# Side-chain changes in a minibinder against a Microbacterium XRE-family regulator

A tyrosine on a loop of the target marked the binding site, alongside a short helix and a stretch rich in proline and acidic residues. The target was a Microbacterium transcriptional regulator with an XRE-family helix-turn-helix domain, and the binder had 89 residues. All structures and outcomes described here were computed, and none was measured.

Target sequence: MGIITQIARSRRRRGITAAQVAERTGLKTSNLYAIEQGRRSPTVETLERAAAGLGLRLLAVDIGELSFVSDFAEVIADYDADGAEEQAYRAFMRLNRQLAAAPATTQVLLTYTPPRPVTVEWDAALAGLVEWRLRQKDAPIPDWVEENLGLDAGHWEPWPSVRHTDPDVHLVPGPFRRRGIWIEAGELDAA

Starting binder: SENVSIAVLVSSENYILVVITTKKGTVIIVVDLKKNGSPTVVTDKEVEYYPDLVVDVDKVLGLDADQVDDTEDPDEAAKQVLELIRVKR

The two are predicted to dock like this:
């Protein structure tokens, strides 16, 4: 399901039209549009041909029990939509612990796919977390993180009810602080 | 090689992922395109032959499983890949 979206996103990012993919692959342009719009389920062969026309290869990777940041974003979005603030925060902290424990190459794999938007606040929090944890291991930062500049103004705390005192902004890691997301390093490191 | 699969995933201008899969596991090699001004390898593997190895991006993009000797050991396959893509000297 997500793979069609990833292929379409890569096509658009590269400025390649569906017609150009069709020309390169022998697929019909109308079929590509229908697939991208969700009106038609492609075969694996068709997806592989479309991907190849973009210079992409499809690969199944065994990541065990780990989850991509894009999967965590979907979970957070579902909880946030339900008003389940604690559960959204807990999901964010599970991602935090996963990235803290992962080696740099695994961090890059888990953060490779851009997440779908959740909210302005959660998007900034996710970008801050990914930047902070990856920089700790000298991992390269994905474009979607660098492109997220955070909140326009003010600040946001992921779940204020967790703490007895307001966050000290001087203890908030730079990637979060620059984005207006106030969570202390000590809270993120407490596991 | 029949037992080795190599996928090259170009994420952005920032890095390339090389995913090497064999019967016994998977090794991930990250090529950092912006660190130190030259394309360099990031690896978590115990093998330290090439810390901050500078690589030829064209060779990375052209990687093919046929270039690697058959093996079930993903670490052995990764070592062969690193030798193929490194800038000689």

The binder's strands initially lay across target T105, V108, L109, Y112 and P140, while its loops reached the acidic D138, D143 and E146. Each round changed the current lead and was compared with it.

## The loops at the rim

Round 1 made D44→R in a binder loop, where the aspartate had rested against target P103 and T105 and hydrogen-bonded to T105. The variant was a far poorer predicted binder and was dropped. It could not be placed reliably on the target. A long, positive arginine probably could not replace a short hydrogen-bond acceptor at the start of the target helix.

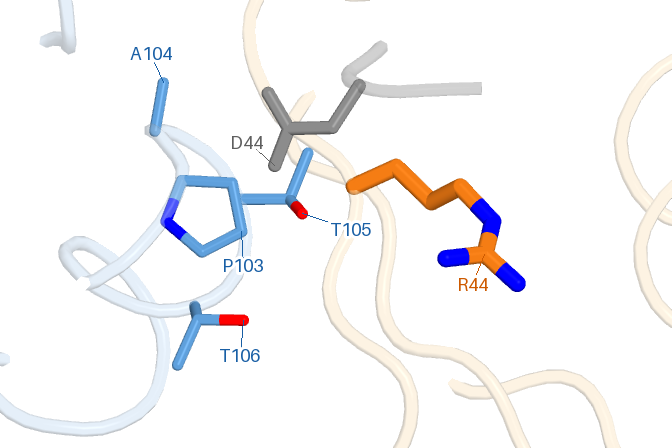
D44→R, laid onto the earlier pose near target P103, A104, T105 and T106, with the old side chain gray, the new one orange and target residues blue. Each close-up shows one of several predicted models, with close polar atoms joined by dashes; the text counts only contacts that most of the models share.

Round 2 tried N14→L, replacing a loop asparagine that hydrogen-bonded to target D143, E146 and the I141 backbone. This design outperformed the start in silico and became the current lead. The binder took a different pose, with L14 only grazing D143, so the gain may have come from repositioning more than from any leucine contact.

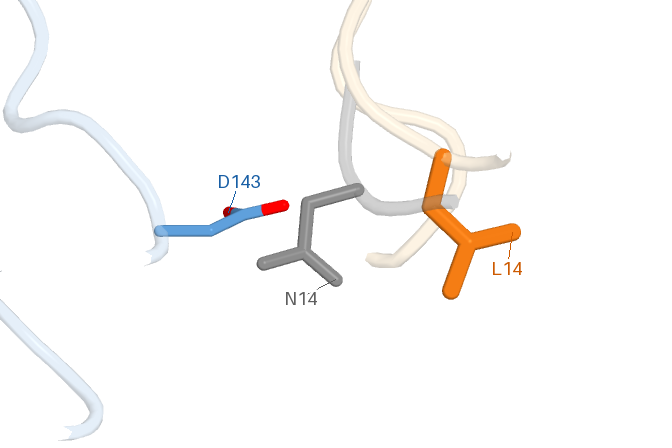
N14→L beside target D143, with the old binder laid onto the new pose.

Round 3 combined K35→I and V57→W. The binder's loop lysine had brushed target E146, and its helical valine had packed against target R13. The result was a poorer predicted binder, and neither change was kept. Both new side chains lacked lasting target contacts, and the pose shifted, bringing binder E13 against target R13. Either the lost charge near an acidic patch or the tryptophan's bulk could have been responsible.

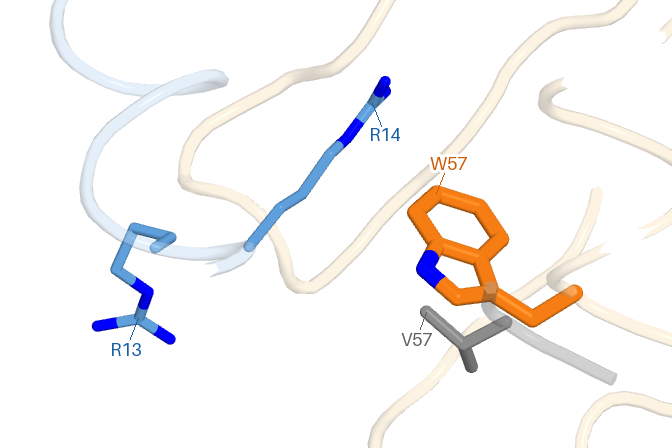
V57→W near target R13 and R14.

In round 4, T43→S removed a methyl group from a binder loop residue that lightly touched target A104 and T105. The variant underperformed severely in silico and was discarded. No dependable pose emerged. Such faint contacts did not explain the loss, although the branched threonine may have helped shape the loop carrying D44.

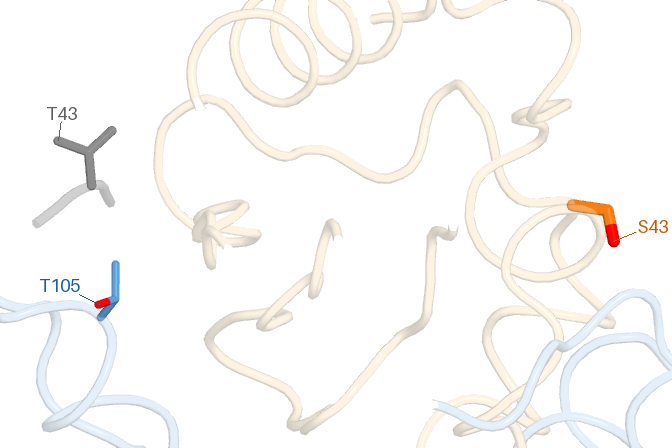
T43→S beside target T105, with the variant laid onto the earlier pose.

## The fourth strand and the binder helix

Round 5 introduced T40→H on the binder's fourth strand, where threonine had packed against target P140. A better predicted binder resulted, and it took over as the current lead. Histidine met the same proline, plausibly covering it better with its flat ring.

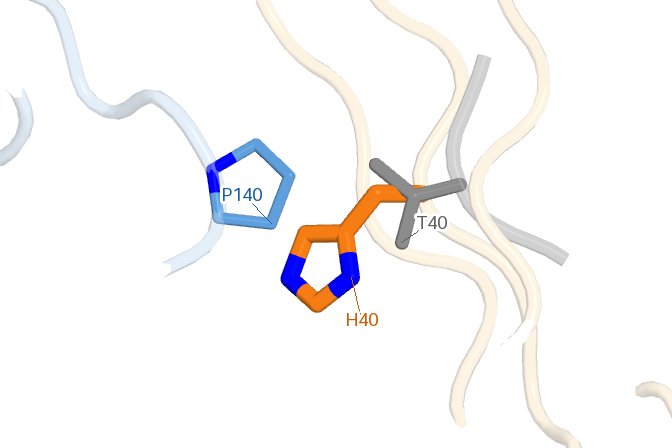
T40→H against target P140.

Round 6 paired L61→I with L63→M. Binder L61, in a helix, had leaned on target R13, while L63 had no regular partner on the target. The pair underperformed by a wide margin in silico and was not retained. I61 only skimmed target S10, R14 and L54 through L56, and M63 stayed out of contact. Binder L14 and Y15 gained packing on target D143 and Y112, respectively, but binder L9 left Y112. These conservative changes may have disturbed how the binder helix sat against its own sheet.

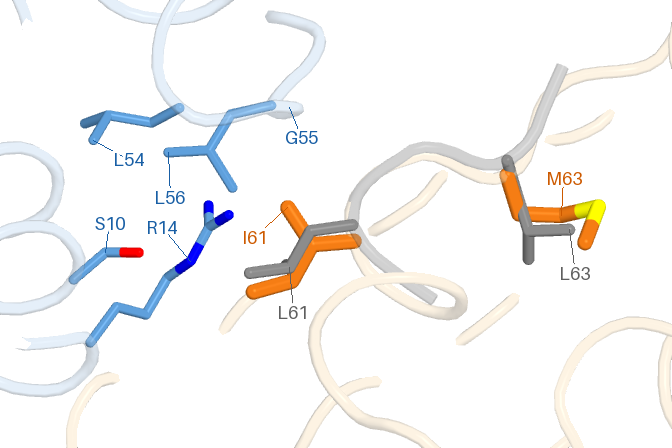
L61→I and L63→M with target S10, R14, L54, G55 and L56, the old binder laid onto the new pose.

## The hairpin facing target Y112 and D143

Round 7 made L14→N and Y15→N. Binder L14 by then had no persistent target contact, and Y15, on the second strand, lay against target P142 and D143. The double change gave a better predicted binder and was carried forward. N14 packed on D143 and hydrogen-bonded to it through its own backbone, while N15 packed on target Y112 and D143 and bonded to the D143 backbone.

Nearby, binder S12 gained a hydrogen bond to D143 and packing on target P114, and binder V30 reached Y112. Binder L9 lost its packing on Y112, and S11 its bond to that residue's backbone. Small polar side chains apparently let the hairpin settle around D143. Since leucine had been favored in round 2, the value of N14 may have depended on its neighbor, or N15 may have supplied the gain.

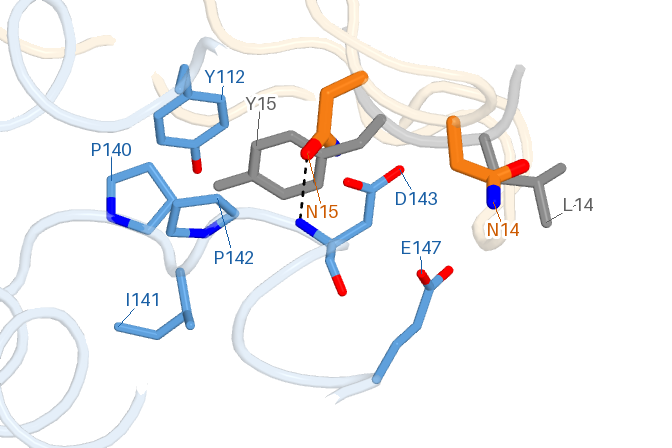
Y15→N and L14→N among target Y112, P140, I141, P142, D143 and E147.

Round 8 brought together A7→N, S11→T, E13→P and K24→D. On the binder's first strand, A7 had packed on target L59 and S11 on target Y112. In its loops, E13 had grazed target R13 and D143, and K24 had made no lasting contact. The combination outperformed the current lead in silico and replaced it. N7 stayed on L59, T11 added a hydrogen bond to the Y112 backbone, P13 brushed D143, and D24 remained unengaged. Proline may have stiffened the turn and removed a negative charge near D143, but no single change could be credited.

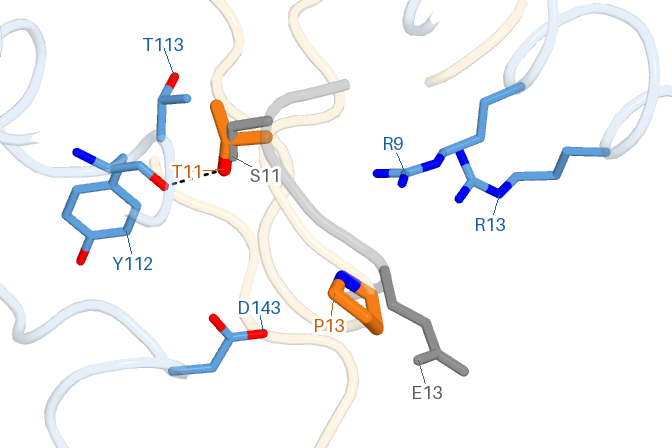
S11→T and E13→P near target R9, R13, Y112, T113 and D143.

Round 9 tested N7→E, T11→V, S12→G and H40→Y. Binder N7 had touched target L59, T11 had packed on and bonded to Y112, S12 had engaged P114 and D143, and H40 had covered P140. This set made a poorer predicted binder and was set aside. V11 and Y40 kept their packing, but E7 merely brushed target R57 and G12 lost contact. Binder N14 also let go of D143, while N15 gained a bond to it and binder D32 came unfavorably close to its charge. Loss of the serine hydroxyl was one plausible cause among several.

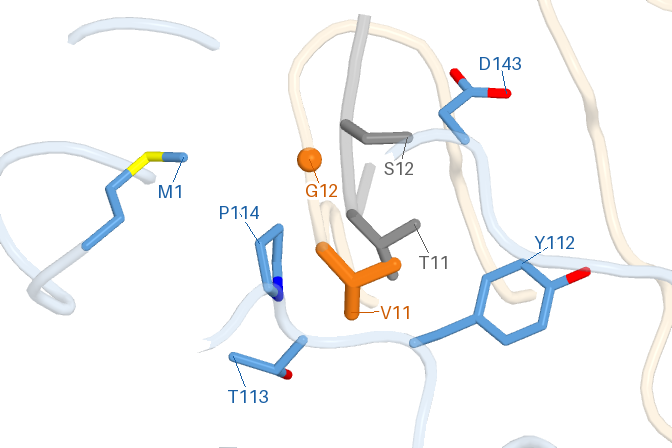
T11→V and S12→G with target M1, Y112, T113, P114 and D143.

In round 10, N15→Q accompanied K34→A. Binder N15 had bridged target Y112 and D143, and K34, in a loop, had formed a salt bridge with target E147. The design underperformed in silico, leaving the current lead in place. Q15 added contacts with target I141, P142 and D143, and binder S12 and V19 gained packing on D143 and L59, respectively. However, the salt bridge vanished, as did the T11 bond to Y112, the S12 packing on P114 and the N14 backbone bond to D143. The longer amide may have displaced the hairpin, though the missing lysine could equally have mattered.

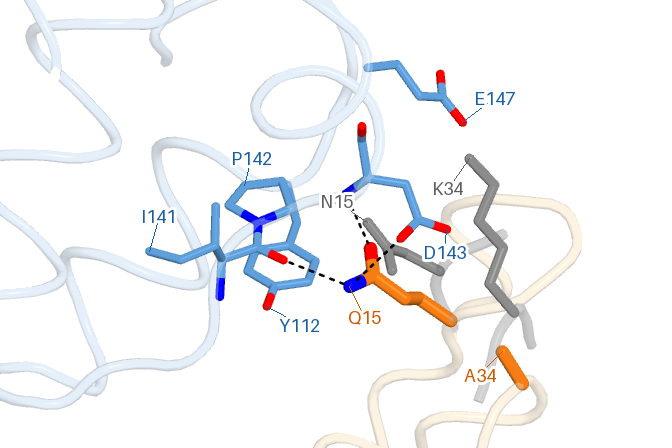
N15→Q and K34→A near target Y112, I141, P142, D143 and E147.

## The strands over target V108, Y112 and P114

Round 11 made S12→K and L17→A. Binder S12 had lain on target P114 and bonded to D143, while L17, on the second strand, had packed on target V108 and Y112. The outcome was a much poorer predicted binder, which was not kept. K12 found a salt bridge with target E147, and A17 packed on Y112 and bonded to it through its backbone but no longer reached V108. Binder L9 returned to Y112 as N15 and V30 left it, and D32 approached the like charge of D143. The new ion pair probably could not offset the lost serine contacts and thinner hydrophobic packing.

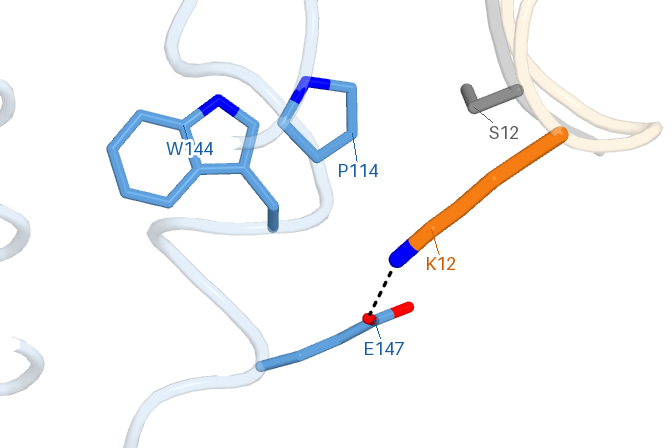
S12→K with target P114, W144 and E147, the old binder laid onto the new pose.

Round 12 combined L17→M, at the contact with target V108 and Y112, with L61→V, at a binder helix position now clear of the target. The current lead outperformed this variant in silico and was retained. M17 kept both partners and V61 gained none, yet binder T11 lost its bond to Y112, S12 left P114 and N14 stopped packing on D143. A flexible methionine or altered packing within the binder may have loosened the hairpin.

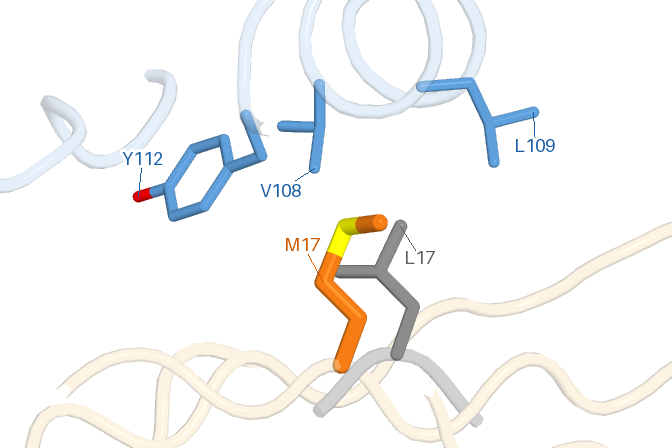
L17→M against target V108, L109 and Y112.

Round 13 tried S12→D and L17→F, again replacing the binder serine at target P114 and D143 and the leucine on V108 and Y112. The variant fell far behind as a predicted binder and was dropped. D12 packed on Y112 but placed its negative charge beside D143, while F17 extended the packing to target L109. Binder T11 lost Y112 and N14 its backbone bond to D143, although N14 bonded to D143 in another way, K34 paired with it and P13 made a backbone bond to target R13. Charge repulsion and crowding by the ring were both plausible explanations.

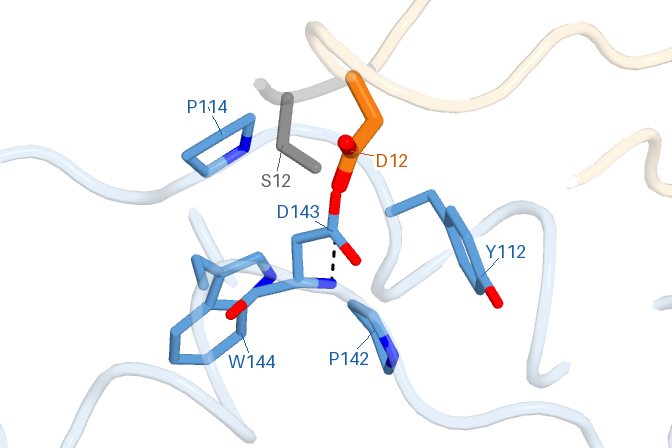
S12→D among target Y112, P114, P142, D143 and W144.

Round 14 introduced S12→Y and P13→H, where binder S12 had engaged target P114 and D143 and P13 had grazed D143. This pair underperformed in silico and was not adopted. Y12 packed on target P114 and W144 but made no bond to D143, and H13 only brushed target R13, D143 and E147. Binder N14 lost its packing on D143, N15 gained a bond to it, and D32 drew near its charge. The turn seemed to prefer a small serine, a rigid proline, or both.

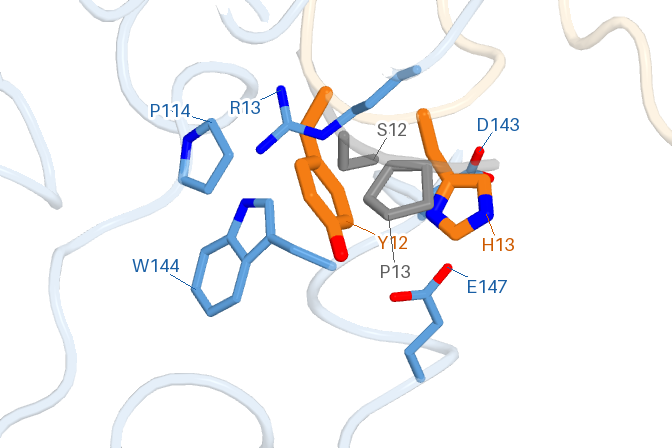
S12→Y and P13→H near target R13, P114, D143, W144 and E147.

Round 15 made T11→V alone, replacing the binder threonine that packed on target Y112 and bonded to its backbone. The two designs performed about equally in silico, and the current lead stayed. The similarly shaped valine kept the packing without the hydrogen bond, suggesting that this bond contributed little and that other changes had driven the loss in round 9.

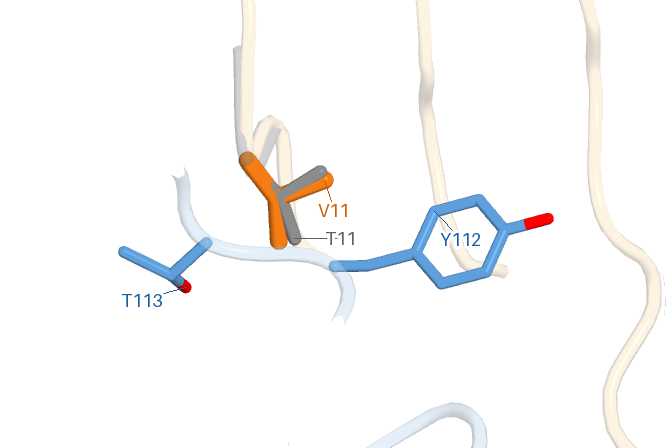
T11→V beside target Y112 and T113, with the old binder laid onto the new pose.

## The complex and the preferences of the site

The best design came from round 8 and was a far better predicted binder than the start, with a confidently modelled interface. It carried A7→N, S11→T, E13→P, Y15→N, K24→D and T40→H, with position 14 back at asparagine.

Final binder: SENVSINVLVTSPNNILVVITTKDGTVIIVVDLKKNGSPHVVTDKEVEYYPDLVVDVDKVLGLDADQVDDTEDPDEAAKQVLELIRVKR

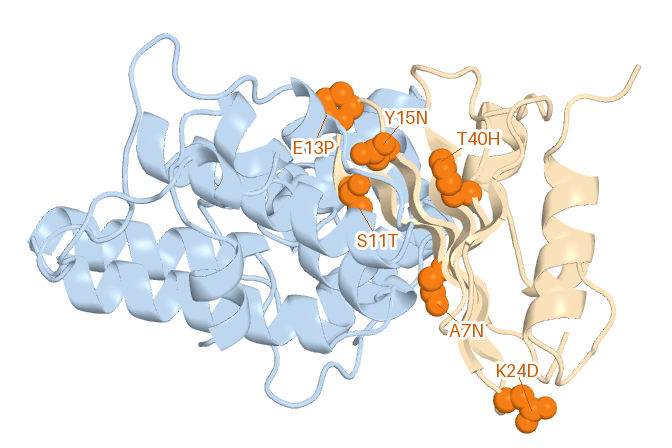
The whole final complex, with the target pale blue, the binder pale orange and side chains that differ from the start as orange spheres.

The predictions favored an aliphatic binder surface, formed by L17, I28, V30 and V42, over target T105, V108, L109, Y112 and P140. Binder position 11 accepted either threonine or valine against Y112, and histidine was preferred to threonine at position 40, over P140. Around target D143, the favored arrangement was small, uncharged and polar: binder S12, N14 and N15, with P13 in the turn. At the rim, binder K34 and K35 paired with target E147 and E146, and binder D44 bonded to target T105.

The clearest changes to avoid in the models were arginine at binder position 44 and serine at 43. Designs that replaced S12 or L17, removed either lysine, or altered the binder helix at 57 or 61 were also disfavored, though each carried other changes as well. Extra contacts from a larger side chain did not bring a predicted gain when the hairpin's existing contacts around D143 were disturbed.